Client: The target is barstar, the barnase inhibitor, from Streptomyces, and the binder is a nanobody.

Target sequence: MTEPAPHRLDLTGVRDRDALLRRCAEDLGFPDYFGHNWDALDDCLRDLMWWGEPPAVGWVIAVRGWDELCRELPESARVLGEILADAATHWRNQGVPLTVTLDDDEPRPHH

Starting nanobody: DVQLVESGGGLVQPGGSLRLSCAASGFSISDYAMGWFRQAPGKEREFIGAILVSIDRTYYEVSEKGRFTISRDNSKNTLYLQMNSLRPEDTAVYYCAATDGLDPGGEYDYWGQGTLVTVSS

Modelled complex:
């Protein structure tokens, strides 16, 4: 059995909350009625019916640019991180793994 | 090579306190979800709590009722578990664990060897 491709969320270059919410909607395929606010993001991630039936191994969201987002928009990163963690818990409680991975390139150097 | 080493376990009287440490090497904890688990003899491993280090957000199993506190020191690459008001039922091997995602309640990729905590009346 082939593993399903992850749902990629690329947050590189995002510099404000509206751009962040738009990128989430574009990359995760949210429906046209998405309200572009935090509550709507939370609702969409708890629904995901447009992703079809969950695969046996569950879904994967692969996030790129997480370290940059935390640096540039720390408050938005906190809210998004909490929503993603809550979504993973929500789906796990229904027997569907939702794995959120961070694909950042390099750790920051320490001196 | 990723390695997690727990320490600070030992014998403590009921009502006492103990602080566990988990020293990480081979990765920076600042990029990880770091968790604490325990396993009492003959029981399944249970989740205690976790911290999403990048956003400084902690999550606890509800049954803890505020007795345990997770913290970290990024400069020492070390995770901590402060345990207060200890009870004999807290006797277990305590493990730290790490994963490179944003799911504090999910599966963890890296595990320490564990440190034994014995609470004896």
């Amino acid at each position: 059995m082939t593993e399903p491709a992850p749902h990629r969320l690329d947050l590189t270059g995002v510099r404000d909350r509206d751009a962040l919410l738009r990128r989430c909607a574009e990359d995760l395929g949210f429906p046209d009625y998405f309200g572009h606010n935090w509550d709507a993001l939370d609702d969409c991630l708890r629904d995901l019916m447009w992703w079809g039936e969950p695969p046996a191994v569950g879904w994967v969201i692969a996030v790129r640019g997480w370290d940059e987002l935390c640096r540039e928009l720390p408050e938005s990163a906190r809210v998004l991180g909490e929503i993603l963690a809550d979504a993973a818990t929500h789906w796990r409680n229904q027997g569907v793994p939702l794995t959120v991975t961070l694909d950042d390139d390099e750790p920051r150097p320490h001196h | 090579d990723v390695q997690l080493v727990e320490s600070g376990g030992g014998l403590v009287q009921p009502g006492g306190s103990l602080r566990l440490s988990c020293a990480a090497s081979g990765f920076s904890i600042s990029d990880y979800a770091m968790g604490w688990f325990r396993q009492a003899p003959g029981k399944e491993r249970e989740f205690i709590g976790a911290i999403l280090v990048s956003i400084d957000r902690t999550y606890y199993e509800v049954s803890e009722k505020g007795r345990f506190t997770i913290s970290r020191d990024n400069s020492k690459n070390t995770l901590y578990l402060q345990m207060n008001s200890l009870r004999p039922e807290d006797t277990a091997v305590y493990y730290c664990a790490a994963t490179d995602g944003l799911d504090p309640g999910g599966e963890y990729d890296y595990w320490g060897q564990g440190t034994l905590v014995t609470v004896s009346s």

What is the site like?

Consultant: It combines a helical surface, including target W66, D67, E82, A85 and R92, with a strand running from L98 to L102. Numbering is sequential along each chain, not an antibody scheme. Every structure and binding outcome here comes from computation rather than experiment.

Client: The first trial changes the binder's G to N at position 105, in CDR3. What happens?

Consultant: It is predicted to bind far worse. The glycine only grazes target R92, and with asparagine the model finds no reliable placement for the binder, so there are no new contacts to interpret. The start remains the template, meaning the best design so far.

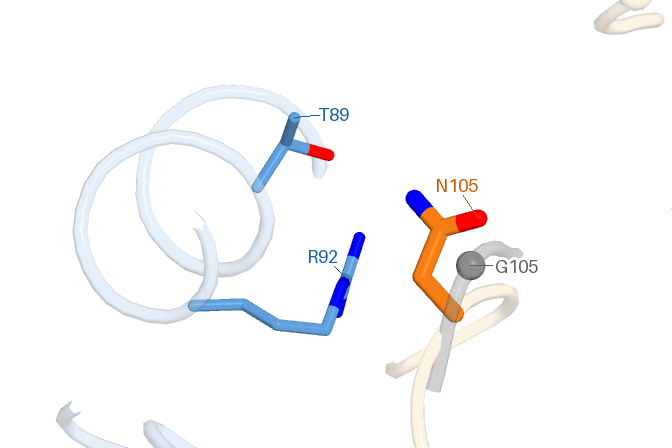
G to N at position 105, overlaid on the earlier pose, with the old residue gray, the new one orange and target T89 and R92 blue. Dashes in these pictures mark polar contacts in a single prediction; some don't hold up in repeat predictions, and the text doesn't count them.

Client: What about G to T at position 101, also in CDR3?

Consultant: That is predicted to boost binding, and it enters the template. Glycine brushes target V100, T101 and L102, while threonine brushes target T99, V100 and T101. Such light contacts explain little, though a beta-branched residue may favor an extended backbone beside the target's strand.

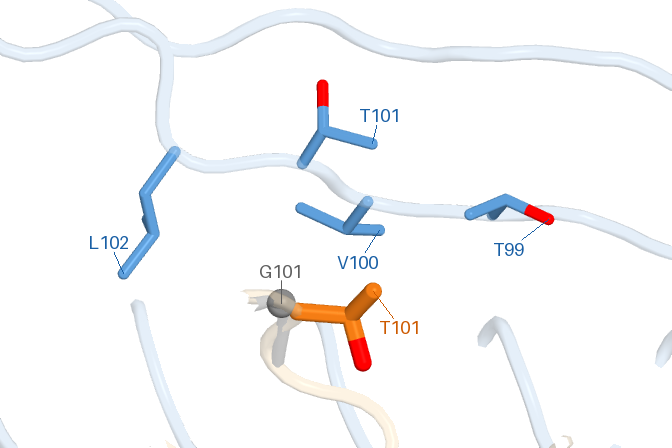
G to T at position 101, beside target T99, V100, T101 and L102.

Client: And F to Y at position 27, in CDR1?

Consultant: The variant is less likely to bind, by the model, so phenylalanine stays. Neither ring keeps a steady contact with the target, and binder L102 even gains packing against target L84. The contacts do not explain this loss.

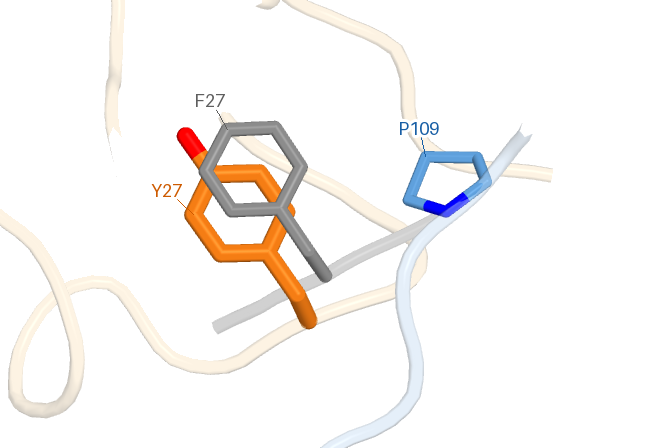
F to Y at position 27, with target P109.

Client: In CDR2, how does S to I at position 54 fare?

Consultant: Predicted binding is much worse, and serine is kept. Its small side chain hydrogen-bonds to target W66, whereas the isoleucine variant has no dependable pose. Isoleucine lacks the hydroxyl and may be too bulky for the space.

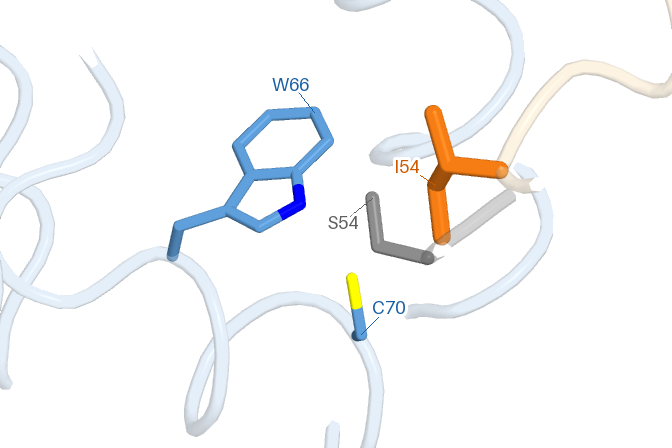
S to I at position 54, near target W66 and C70.

Client: What does T to L at position 101 do?

Consultant: It is predicted to diminish binding sharply. Threonine rests lightly against the target's strand, but with leucine the complex cannot be modelled with confidence. A longer side chain without beta branching may suit this spot poorly. Threonine stays.

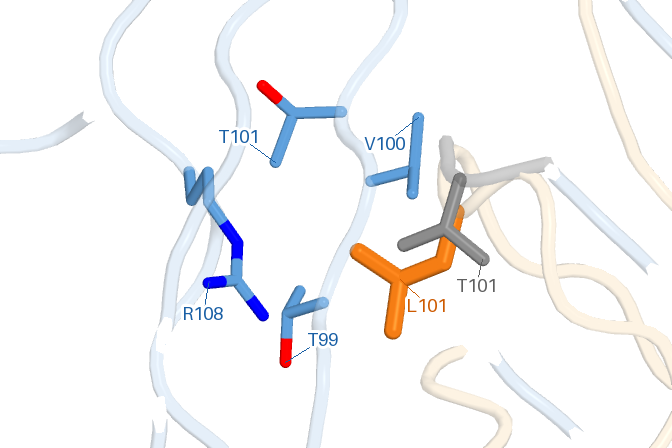
T to L at position 101, with target T99, V100, T101 and R108.

Client: Further along CDR3, what about D to A at position 103?

Consultant: By the model, binding becomes far less likely, so the template is unchanged. Aspartate lies against target A88 and forms a salt bridge with R92. Alanine yields no trustworthy pose, perhaps because its methyl group offers no polar interaction to anchor the loop.

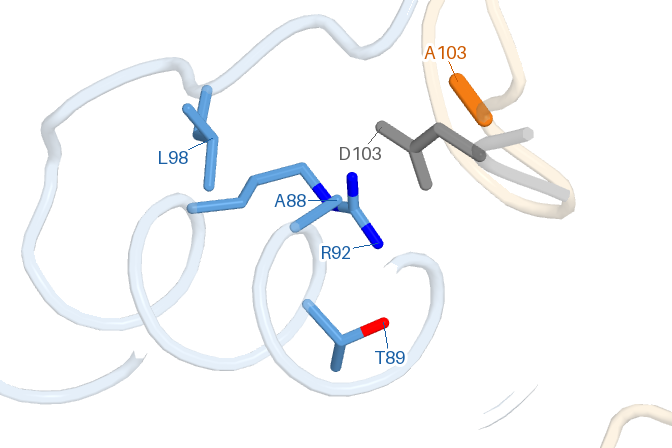
D to A at position 103, overlaid on the earlier pose, with target A88, T89, R92 and L98.

Client: And D to R at position 100, a charge reversal in CDR3?

Consultant: This substitution is predicted to boost binding greatly, and it is carried forward. Aspartate makes just a backbone-to-backbone hydrogen bond with target L102. Arginine keeps it, adds another hydrogen bond to that backbone, packs against the same residue and forms a salt bridge with target D67. Binder L102 also gains contact with target L84. A long, positive side chain probably suits this acidic neighborhood.

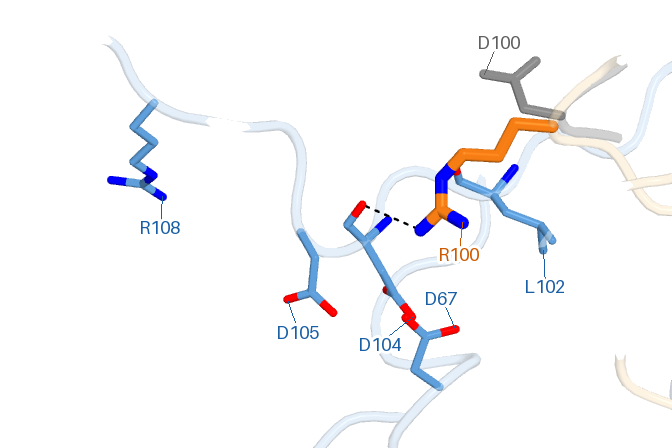
D to R at position 100, among target D67, L102, D104, D105 and R108.

Client: How about S to D at position 54?

Consultant: It is predicted to bind far worse, leaving serine in place. The hydrogen bond to target W66 survives, but aspartate puts a negative charge near target D67. Repulsion is a likely cost, possibly along with the extra size.

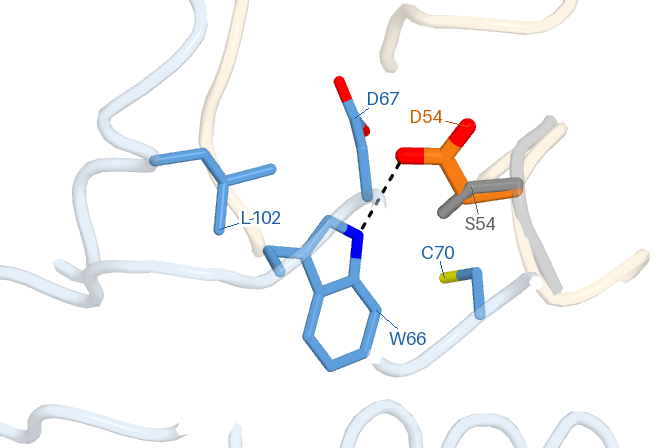
S to D at position 54, with target W66, D67, C70 and L102.

Client: What comes of G to T at position 106, in CDR3?

Consultant: Modelled binding is greatly diminished, and glycine stays. Glycine skims target R92, and threonine skims both R92 and T99. Binder T101 gains a hydrogen bond to the backbone of target V100, but binder G105 loses its backbone hydrogen bond to target R92. The loop may need glycine's flexibility to hold its shape.

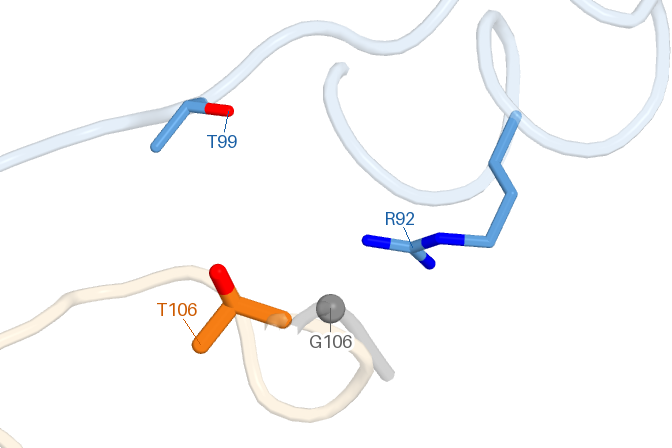
G to T at position 106, near target R92 and T99.

Client: Next door, what about E to D at position 107?

Consultant: Predicted binding is about the same, and the template keeps glutamate. Neither residue engages the target consistently, so shortening the side chain while keeping its charge seems to matter little.

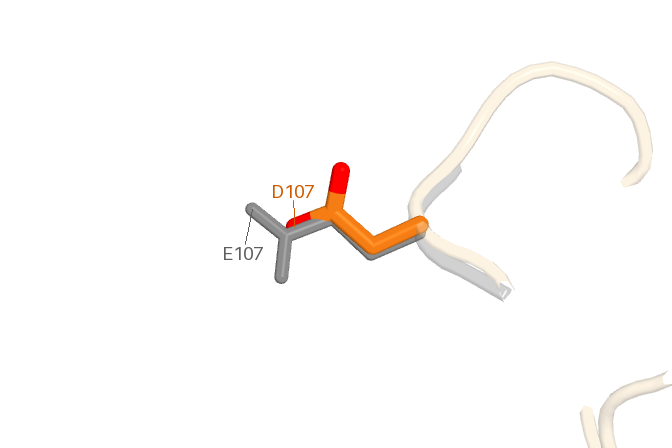
E to D at position 107, with no target residue near enough to draw.

Client: And L to I at position 102 of CDR3?

Consultant: The model makes this variant far less likely to bind, so leucine remains. Leucine nestles against target W66, L84, V100 and L102, and its backbone hydrogen-bonds to that of target V100. Isoleucine keeps all this and adds target G81 and A85, yet binder G105 loses its bond to target R92. Moving the branch point may shift the loop; touching more residues need not mean a better fit.

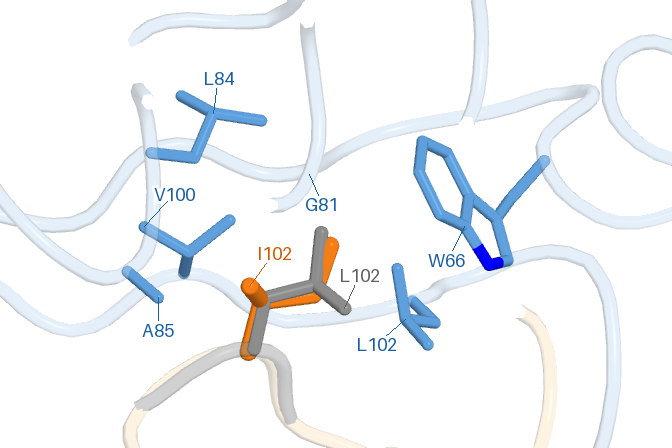
L to I at position 102, among target W66, G81, L84, A85, V100 and L102.

Client: What does G to N at position 105 do on the current template?

Consultant: It is predicted to bind worse, and glycine is retained. Asparagine preserves the backbone hydrogen bond to target R92 and also packs against that residue, so the contacts do not account for the drop. Both trials of this substitution would fit a backbone shape that glycine adopts more easily.

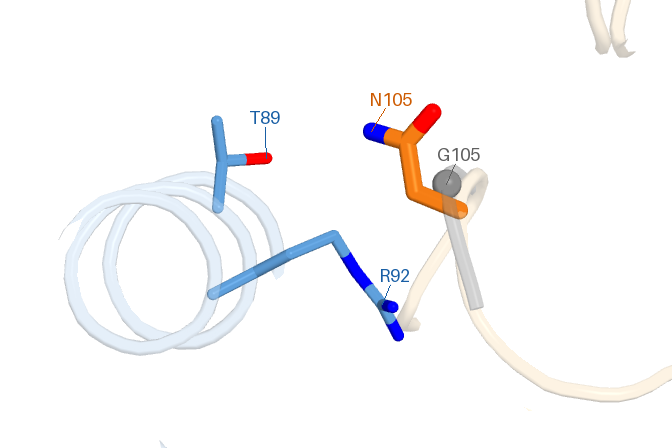
G to N at position 105, beside target T89 and R92.

Client: How does D to N at position 103 compare?

Consultant: This one is predicted to bind better and becomes the template. Aspartate's contact with target A88 and salt bridge with R92 give way to hydrogen bonds with the backbone of target L98 and V100, plus packing against T99. An amide can both donate and accept hydrogen bonds, which probably suits the strand's edge well enough to outweigh the lost charge pair.

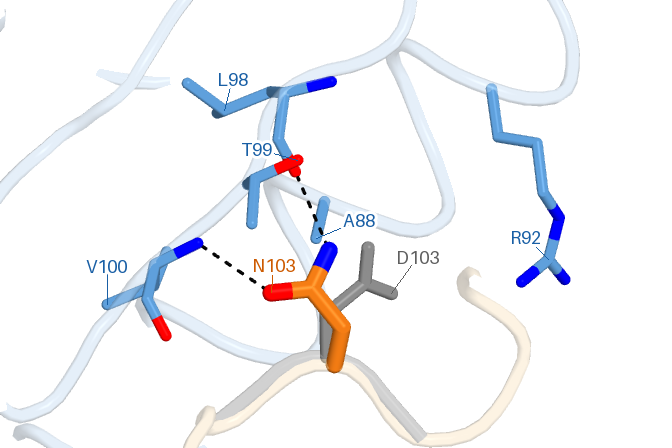
D to N at position 103, with target A88, R92, L98, T99 and V100.

Client: What about T to M at position 101?

Consultant: Binding is predicted to diminish steeply, so threonine stays. Both side chains lie against target T101, but with methionine, binder R100 loses a hydrogen bond to the backbone of target L102. Together with the leucine trial, this suggests that longer side chains disturb the pairing with the strand.

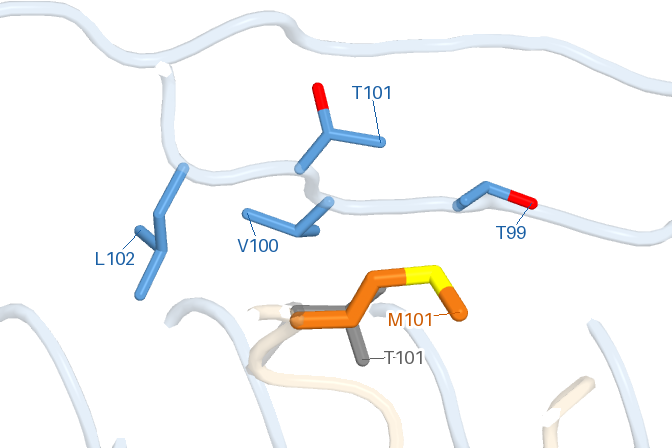
T to M at position 101, alongside target T99, V100, T101 and L102.

Client: And S to G at position 54?

Consultant: It leaves predicted binding essentially unchanged, and the template keeps serine. Glycine trades the hydrogen bond to target W66 for glancing contacts with C70, A77 and R78. Binder V53 gains a backbone hydrogen bond to target W66 and packing against target W66 and L102. Binder I55 loses its packing against target W66 and R78, while binder D31 no longer sits near the like charge of target D67. These shifts appear to cancel.

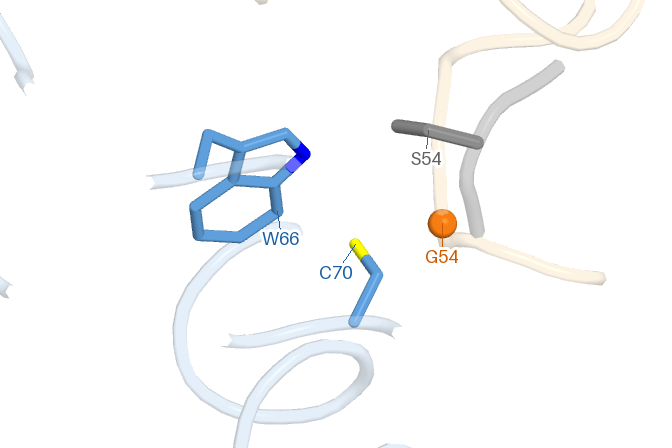
S to G at position 54, near target W66 and C70.

Client: What follows from N to V at position 103?

Consultant: The variant is much less likely to bind, by the model, so asparagine stays. Valine touches target A88, T99 and V100, but its side chain cannot hydrogen-bond to the strand. Binder T101 gains a bond to the backbone of target V100 but stops packing against target T101. Binder R100 also loses a bond to target L102, and binder L102 loses contact with target L84. The polar anchor seems to position its neighbors too.

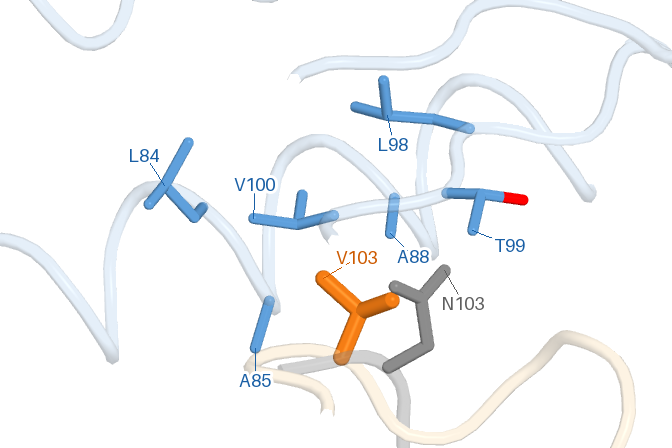
N to V at position 103, among target L84, A85, A88, L98, T99 and V100.

Client: How about P to E at position 104, in CDR3?

Consultant: That is predicted to diminish binding, and proline is kept. Proline sits against target A85, whereas glutamate hydrogen-bonds to target T89 and forms a salt bridge with R92. Binder R57 shifts its packing from target E82 to A85, binder S54 packs against target W66, and binder R100 gains a salt bridge with target D104. Proline's rigidity may be worth more than these additions.

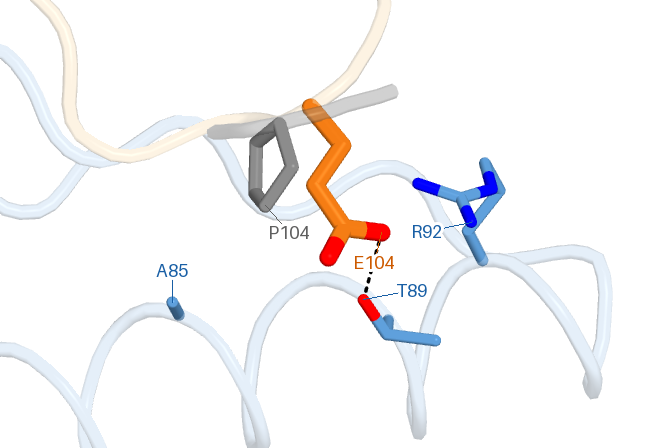
P to E at position 104, with target A85, T89 and R92.

Client: And S to L at position 54?

Consultant: It is predicted to bind much worse, so serine remains. Leucine packs against target W66 instead of hydrogen-bonding to it. Binder I55 loses its own packing there, and binder R100 loses a bond to the backbone of target L102. Binder L102 reaches target A85 and binder D31 moves away from target D67, apparently without compensating. Crowding would fit all the variants here, since only glycine matches serine.

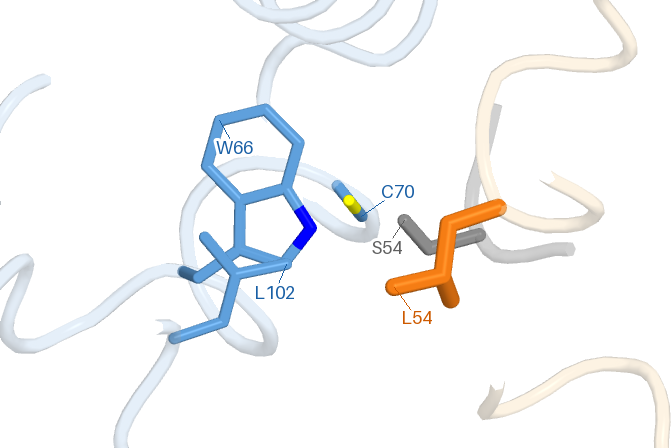
S to L at position 54, near target W66, C70 and L102.

Client: Which design ranks highest overall?

Consultant: The one combining D to R at position 100, G to T at position 101 and D to N at position 103. It is predicted to bind far better than the start, with a confidently modelled interface.

Final nanobody: DVQLVESGGGLVQPGGSLRLSCAASGFSISDYAMGWFRQAPGKEREFIGAILVSIDRTYYEVSEKGRFTISRDNSKNTLYLQMNSLRPEDTAVYYCAATRTLNPGGEYDYWGQGTLVTVSS

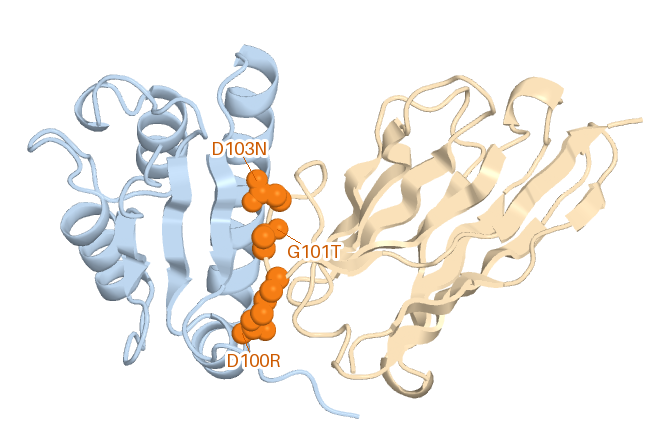
The final complex, with the target pale blue, the binder pale orange and side chains that differ from the start as orange spheres.

Client: So what does this target want from a binder?

Consultant: The predictions favor a CDR3 paired with the target's strand. On the binder, that means a long, positive residue at 100 reaching target D67, a compact threonine at 101, leucine at 102 against the hydrophobic patch, and an amide at 103 bonding to the strand's backbone. Proline at 104 and glycines at 105 and 106 probably shape the loop.

In CDR2, they favor serine or glycine at 54. Binder I55 against target W66 and R78, binder R57 paired with target E82, and binder Y59 against target A85 complete the interface, though no trial tests them. The predictions argue against bulk or negative charge at 54, long side chains at 101, isoleucine at 102, nonpolar residues at 103 and tyrosine at 27.